Interviewer: The target is the Tat pathway signal sequence domain protein.

Target sequence: MRRAAAFLALFTATSPAFAQDAGPLTVELNAAVEGSDGCTLSFLITNGGEADIGKAVFETVLFDTEGQVERLTLFDFGELPAGRPRVRQFTLSDTTCSGLSRLLVNGVTTCEAPIEGACTEGLRLTSRTDIEIIG

Starting binder sequence: EIRYMIYLAGYRPGDPFRPDEVFLLRNGVAVPLSEMTDEDLEYLAEHGPPPAREFYRRLLEERRRAR

The predicted pose of the binder on its target:
Amino acid sequence: MRRAAAFLALFTATSPAFAQDAGPLTVELNAAVEGSDGCTLSFLITNGGEADIGKAVFETVLFDTEGQVERLTLFDFGELPAGRPRVRQFTLSDTTCSGLSRLLVNGVTTCEAPIEGACTEGLRLTSRTDIEIIG
Amino acid sequence: EIRYMIYLAGYRPGDPFRPDEVFLLRNGVAVPLSEMTDEDLEYLAEHGPPPAREFYRRLLEERRRAR
Repeated sequence: MRRAAAFLALFTATSPAFAQDAGPLTVELNAAVEGSDGCTLSFLITNGGEADIGKAVFETVLFDTEGQVERLTLFDFGELPAGRPRVRQFTLSDTTCSGLSRLLVNGVTTCEAPIEGACTEGLRLTSRTDIEIIG
Repeated sequence: EIRYMIYLAGYRPGDPFRPDEVFLLRNGVAVPLSEMTDEDLEYLAEHGPPPAREFYRRLLEERRRAR
């Protein structure tokens, strides 16, 4: 008659907490490429929500390198299916990429989705380029 | 899917809307006002800059009545 010492000291291993993308929409300015027709911007858009977005139109303000408003531009990102990243490209005519410093997301003019706030709630903006994206 | 981009040259916040400052690109090709289709005008009336939408809606209605 000796010892059932069940050591049930389960050290919960400290797993690094992984933040799952539960947020609705991530807009990444992935590339800005000079071309003969102007500056081509490539956006990588990830709809992290549960509902498809049928159309997302963003109102943006582009700033030059002196910090002045260069133009207001509406980008139609089109359909953004839930959980599927999309790449959308736009060429800004008569504009150099090096002449732009920032892109301000001023608002969303259209968000066709069955859930209110699908394009705006938890919106994440990031850039891999020298052009900042803010909002 | 038609990909639109719309921009306003020389825009400042609070400026009154001026139709000649709006540029529509349809699939990367500039579309002057005289060449806009009913679909282009419908797009601008629904999805264009908010202060401009009334202008394009009225223009579309006028063109439909004239046909």

Designer: All structures and outcomes here are computed predictions, and none is confirmed by experiment.

Interviewer: What happens with Y to F at position 7, in the binder's first strand, where the tyrosine packs against target R71 and T73?

Designer: The mutation is predicted to destabilize the complex, and no reliable pose emerges. Only a hydroxyl is removed, so this site may prefer some polarity, although Y7 shows no hydrogen bond to the target that would explain it.

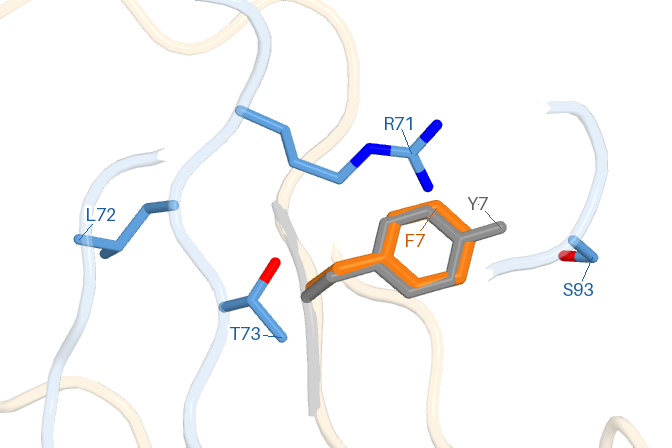
Y to F at position 7 near target R71, L72 and T73, with the old side chain gray, the new one orange and target residues blue. The close-ups each come from a single predicted structure, whose polar contacts are dashed; some don't hold up in repeat predictions, and the text doesn't count them.

Interviewer: What about Y to R at position 7 together with L to R at position 8? Binder L8 packs on target L72 and hydrogen-bonds with it, backbone to backbone.

Designer: This pair is predicted to destabilize the complex severely, leaving the binder's placement uncertain. Positive charges near target R71 and hydrophobic L72 could be unwelcome, but neither mutation can be blamed individually.

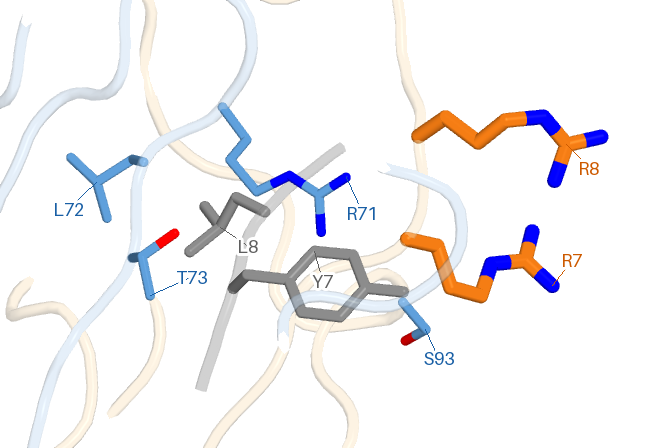
Y to R at position 7 and L to R at position 8, overlaid on the starting pose by target R71, L72 and T73.

Interviewer: Binder M5, in the same strand, lies against target T73, F75, F90 and L92. How does M to E at position 5 fare?

Designer: It is predicted to destabilize the complex greatly, with no dependable pose. The patch is mostly hydrophobic, and burying a carboxylate there would probably cost its hydration without supplying a charged partner.

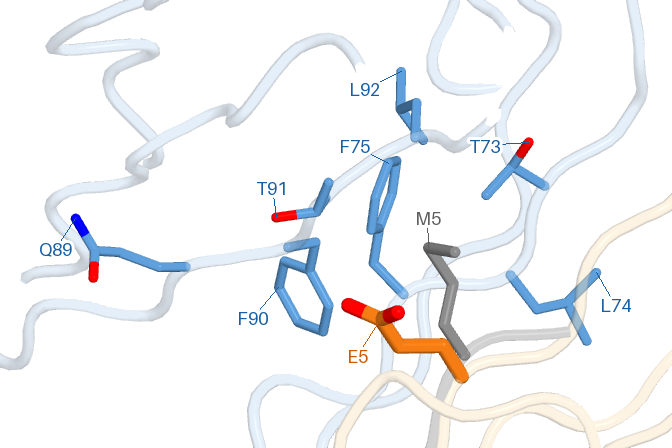
M to E at position 5, overlaid on the starting pose by target T73, F75, F90 and L92.

Interviewer: And I to N at position 6? The isoleucine packs on target L74, and their backbones hydrogen-bond.

Designer: A large destabilization is predicted, and the binder finds no convincing position. Isoleucine branches at its beta carbon, which suits a strand. Asparagine is polar and a poor strand former, so the backbone pairing may suffer.

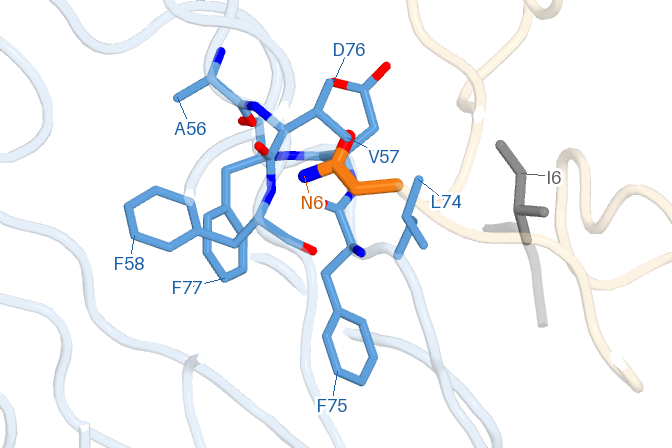
I to N at position 6, overlaid on the starting pose by target L74, F75 and D76.

Interviewer: Back at the tyrosine resting on target R71 and T73, what does Y to P at position 7 do?

Designer: Proline is predicted to destabilize the complex sharply, and the pose is unresolved. It lacks an amide hydrogen and restricts the backbone, which likely distorts the strand between binder I6 and L8, both paired with the target.

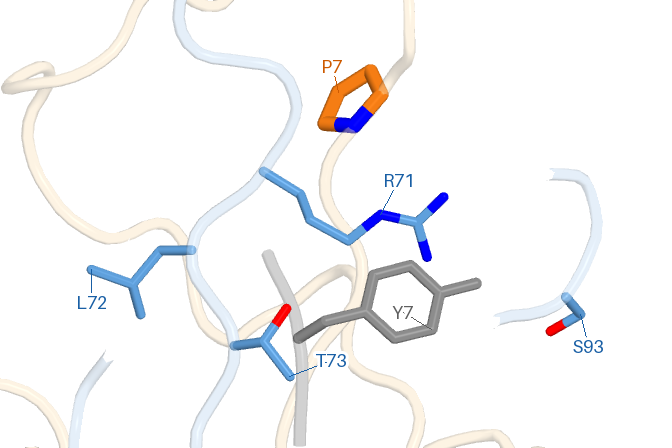
Y to P at position 7, overlaid on the starting pose by target R71, L72 and T73.

Interviewer: How about I to L at position 6, the residue that pairs with and packs on target L74?

Designer: This too is predicted to destabilize the complex greatly, without a trustworthy pose. Leucine is the same size and similarly hydrophobic, but branches farther from the backbone. That suggests shape matters here.

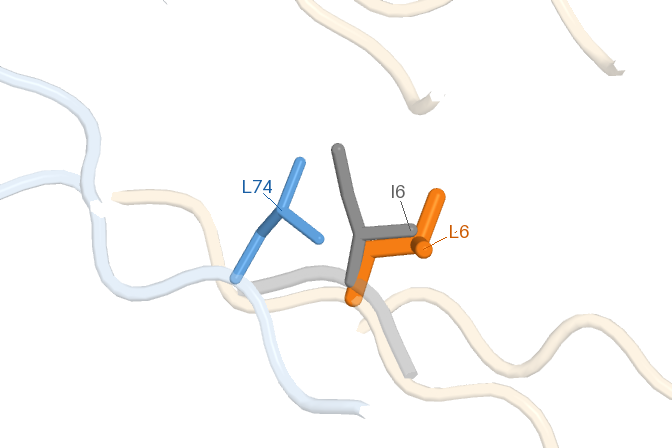
I to L at position 6, beside target L74.

Interviewer: Binder Y4, also in the first strand, only grazes target L74, D76 and F90. What comes of Y to V at position 4?

Designer: The complex is predicted to be much less stable, with no clear arrangement. Such light contacts don't explain that. The ring might support the binder's own fold.

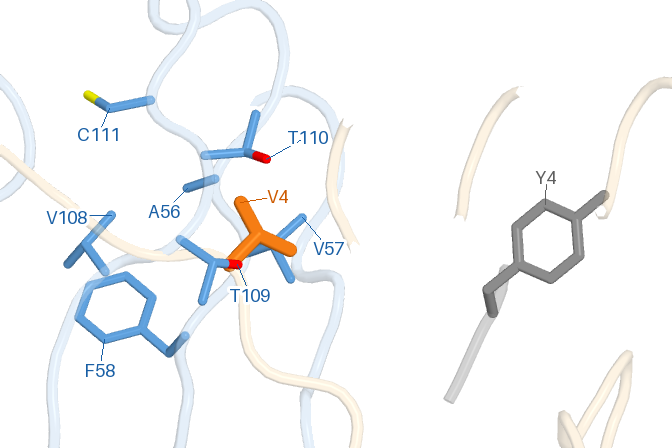
Y to V at position 4, overlaid on the starting pose with target V57, T109 and T110 among the residues drawn.

Interviewer: In the binder's first helix, Y43 packs against target D76 and hydrogen-bonds to it. What about Y to Q at position 43?

Designer: The variant is predicted to destabilize the complex substantially, and its pose is unreliable. Glutamine can donate hydrogen bonds, but probably cannot match the reach and flat packing surface of tyrosine.

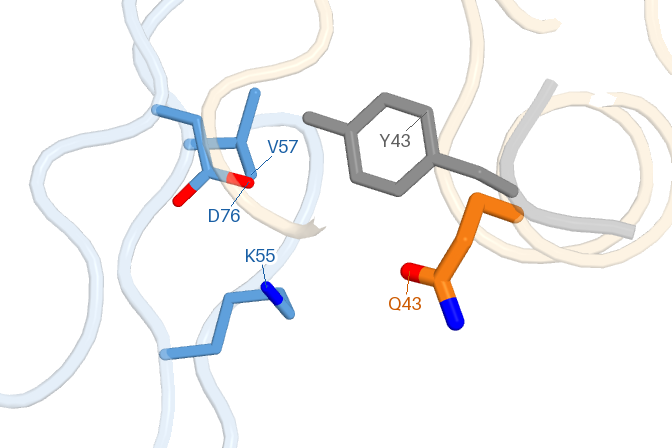
Y to Q at position 43, overlaid on the starting pose by target K55, V57 and D76.

Interviewer: Binder Y11 sits in a loop and leans on target L72. What follows from Y to E at position 11?

Designer: A steep loss of stability is predicted, with no settled pose. A charged side chain likely makes a poor substitute for an aromatic ring covering that leucine.

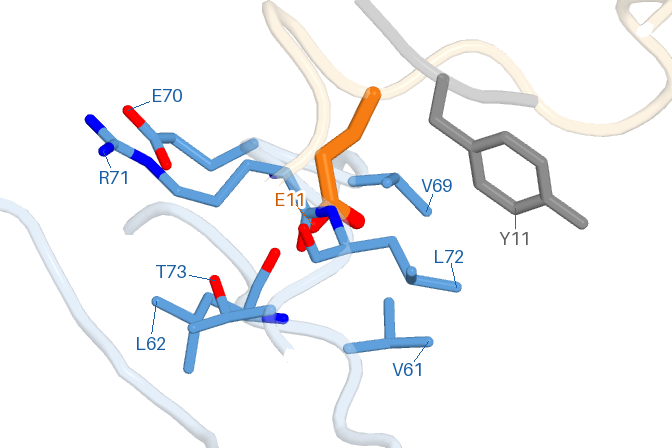
Y to E at position 11, overlaid on the starting pose by target E70, R71 and L72.

Interviewer: Suppose R to M at position 3 is combined with Y to Q at position 43. Binder R3, in a loop, packs on target F90 near the like charge of R88, while Y43 contacts target D76.

Designer: Together they are predicted to destabilize the complex heavily, giving no credible pose. Methionine should remove a repulsion, but it doesn't rescue the mutation at 43, which is already damaging alone. Its own effect remains unknown.

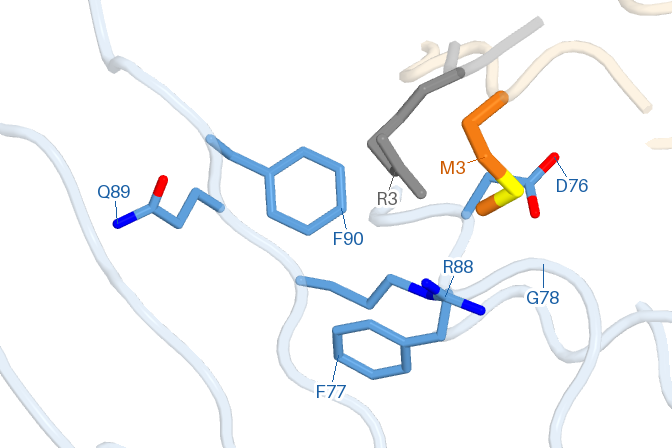
R to M at position 3, overlaid on the starting pose by target R88 and F90.

Interviewer: What about M to H at position 5, where methionine meets target T73, F75, F90 and L92?

Designer: Histidine is predicted to destabilize the complex greatly, and the placement is again doubtful. Even uncharged, its ring is polar and rigid, so it probably follows this greasy surface less well than methionine. The starting design is still the running best.

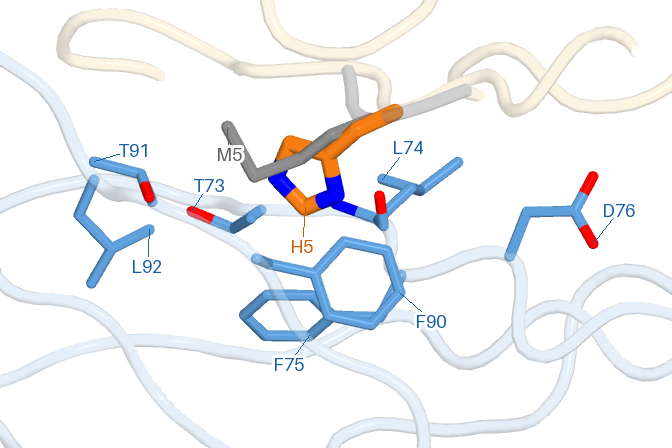
M to H at position 5, overlaid on the starting pose by target T73, F75, F90 and L92.

Interviewer: How does Y to T at position 7 fare, replacing the ring against target R71 and T73?

Designer: It is predicted to stabilize the complex and becomes the running best. Binder T7 packs on target T73 and hydrogen-bonds both to it and to the backbone of L72. Threonine favors strands and holds its hydroxyl close to the main chain, apparently within reach of partners that tyrosine misses and phenylalanine cannot use.

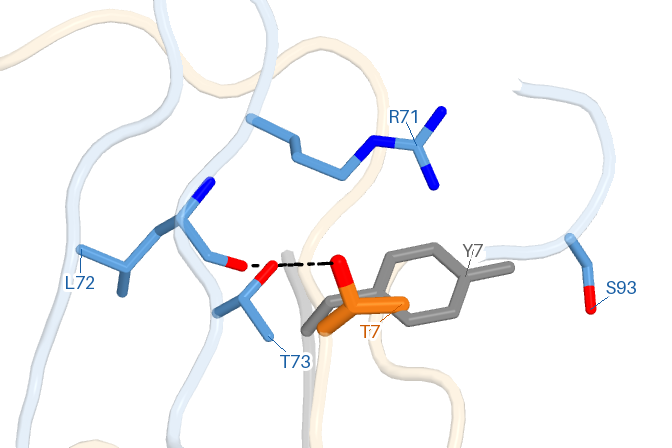
Y to T at position 7, beside target R71, L72 and T73.

Interviewer: With T7 in place, what does L to Y at position 25 do? That leucine, in the binder's second strand, just brushes target T91.

Designer: The mutation is predicted to stabilize the complex, so it joins the running best. Y25 packs on target S93, while binder P13 loses its contact with target V69. The longer side chain plausibly bridges a gap that leucine leaves open.

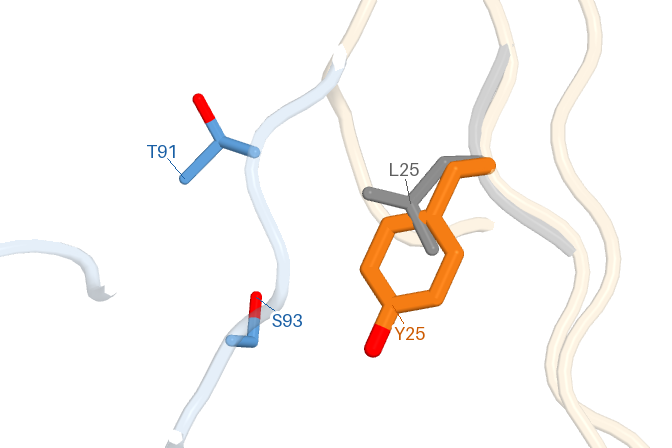
L to Y at position 25, beside target T91 and S93.

Interviewer: And I to R at position 6, on the residue paired with and packed against target L74?

Designer: Relative to the running best, it is predicted to destabilize the complex drastically, and no firm pose appears. Arginine is long, charged and not beta-branched, so it likely suits this spot poorly.

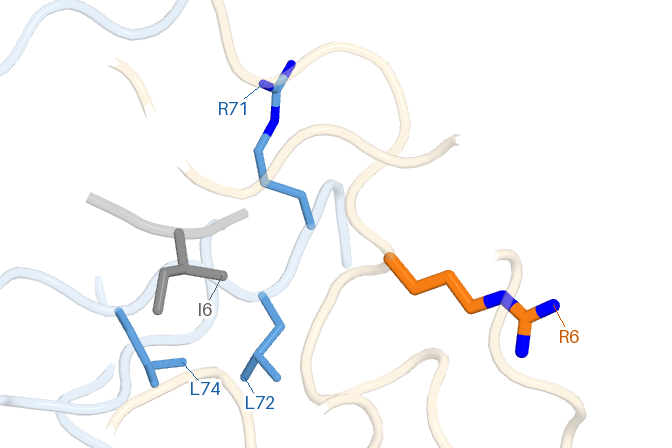
I to R at position 6, overlaid on the earlier design's pose by target R71, L72 and L74.

Interviewer: What about I to V at position 6 with H to Y at position 47? Binder I6 contacts target L74, and H47, in the first helix, packs on target K55 and T110 and hydrogen-bonds to T110.

Designer: The pair is predicted to stabilize the complex, and both mutations enter the running best. V6 keeps the backbone bond to L74 but gives up the packing. Y47 still lies on K55 and T110, adds packing on target E112, and hydrogen-bonds to E112 in place of T110. Elsewhere, binder E1 moves away from the like charge of target E79, and binder Y4 loses a backbone bond to target D76. Valine's beta branch may preserve the strand while tyrosine extends the interface, but their contributions can't be separated.

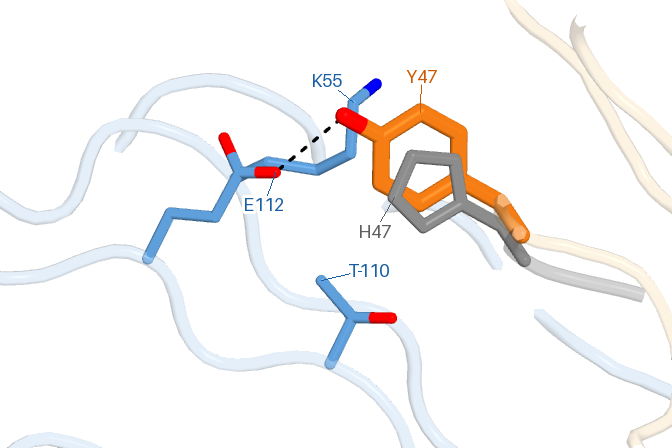
H to Y at position 47, beside target K55, T110 and E112.

Interviewer: Binder L8 pairs with the backbone of target L72 and packs on it. What happens with L to F at position 8?

Designer: Phenylalanine is predicted to destabilize the complex, so the running best keeps L8. F8 retains both the backbone bond and the packing, and the contacts offer no explanation.

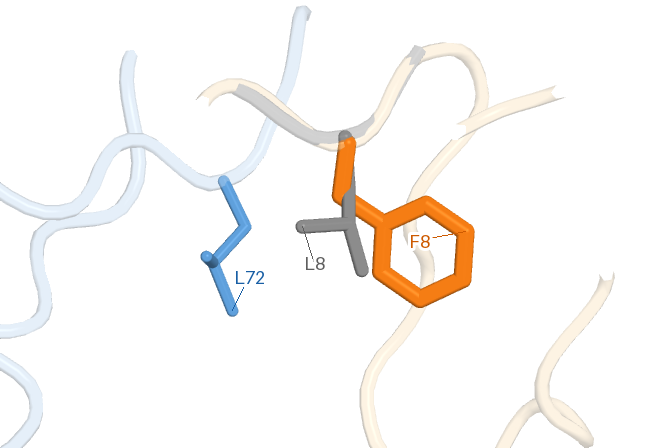
L to F at position 8, beside target L72.

Interviewer: How about M to W at position 5, on the patch of target T73, F75, F90 and L92?

Designer: A large destabilization is predicted. W5 touches target F90 and T91, leaving T73, F75 and L92 behind. Binder T7 loses packing on target R71 and recovers hydrogen bonds to L72 and T73, which the running best's model lacks. The bulky ring probably cannot settle where methionine does.

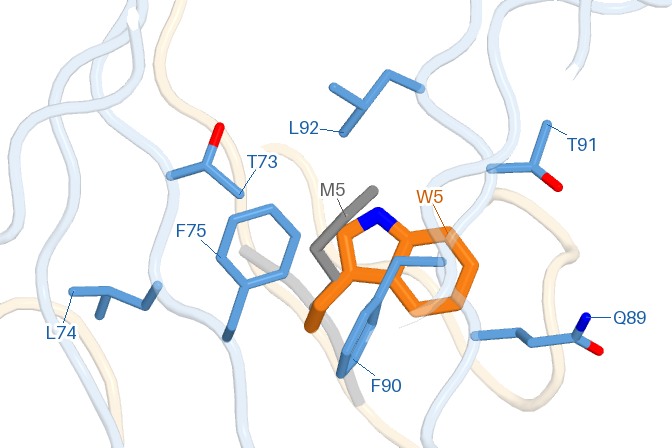
M to W at position 5, beside target T73, F75, F90, T91 and L92.

Interviewer: And M to F at position 5, replacing the methionine on that same patch?

Designer: This variant is predicted to destabilize the complex, though less than tryptophan. F5 keeps target F90 and L92 but loses T73 and F75. Binder R3 also comes off F90, and T7 shifts as it does with tryptophan. Hydrophobicity alone seems insufficient, and methionine's flexibility may be what lets it span the patch.

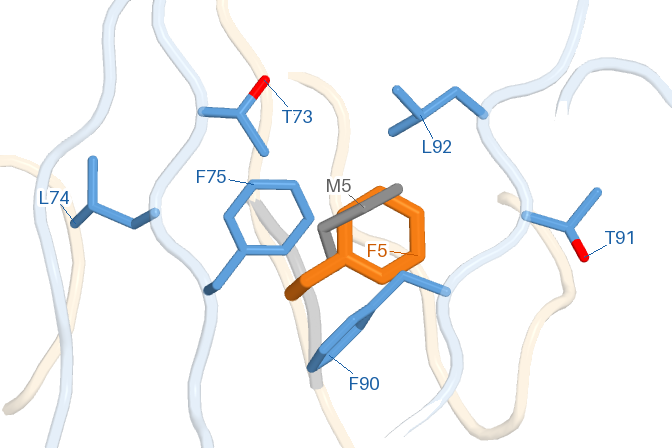
M to F at position 5, beside target T73, F75, F90 and L92.

Interviewer: What does L to W at position 8 do, where leucine packs on and pairs with target L72?

Designer: Tryptophan is predicted to stabilize the complex and becomes part of the running best. W8 keeps the same backbone bond and packing partner. Its broader ring may cover L72 better, but the contacts don't reveal why it helps when phenylalanine hurts.

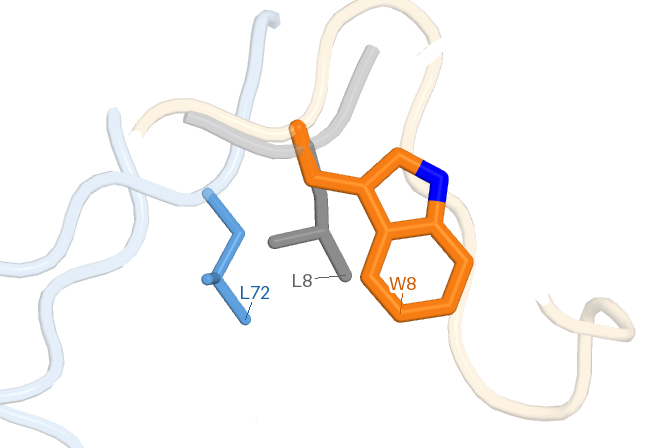
L to W at position 8, beside target L72.

Interviewer: Which design is best overall?

Designer: That one, carrying V6, T7, W8, Y25 and Y47. It is predicted to form a far more stable complex than the start, with a confidently modelled interface.

Final binder sequence: EIRYMVTWAGYRPGDPFRPDEVFLYRNGVAVPLSEMTDEDLEYLAEYGPPPAREFYRRLLEERRRAR

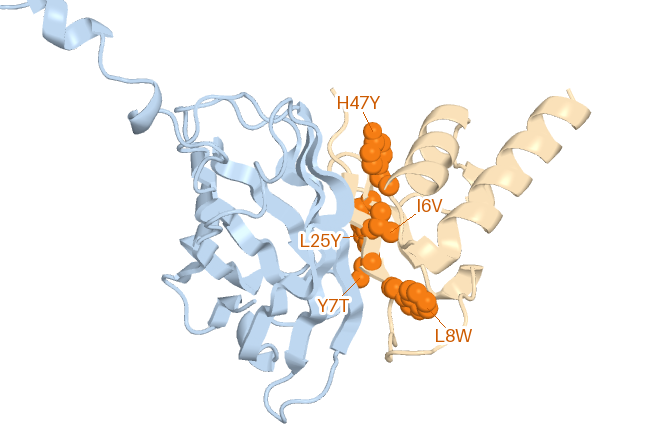
The whole final complex, with the target pale blue, the binder pale orange and side chains that differ from the start as orange spheres.

Interviewer: What does this target want from a binder?

Designer: The predictions favor a strand that pairs with target L72 and L74 through the backbones of binder positions 8 and 6. Along it, they favor flexible, hydrophobic methionine at 5 against target T73, F75, F90 and L92, and beta-branched isoleucine or valine at 6. Threonine at 7 supplies hydrogen bonds to L72 and T73, and tryptophan at 8 covers L72.

Around that strand they favor tyrosines. Binder Y11 packs on target R71 and L72, while Y25, Y43 and Y47 hydrogen-bond to target S93, D76 and E112 in the final model, with Y47 assessed only alongside V6. Binder Y4 is worth keeping despite its light contacts.

The predictions disfavor charge or rings at 5, asparagine, leucine or arginine at 6, proline at 7, and phenylalanine at 7 or 8. They also disfavor paired arginines at 7 and 8, glutamate at 11 and glutamine at 43. Like charges remain between binder E1, R3 and E46 and target E79, R88 and E112, respectively, and whether removing them helps is unresolved.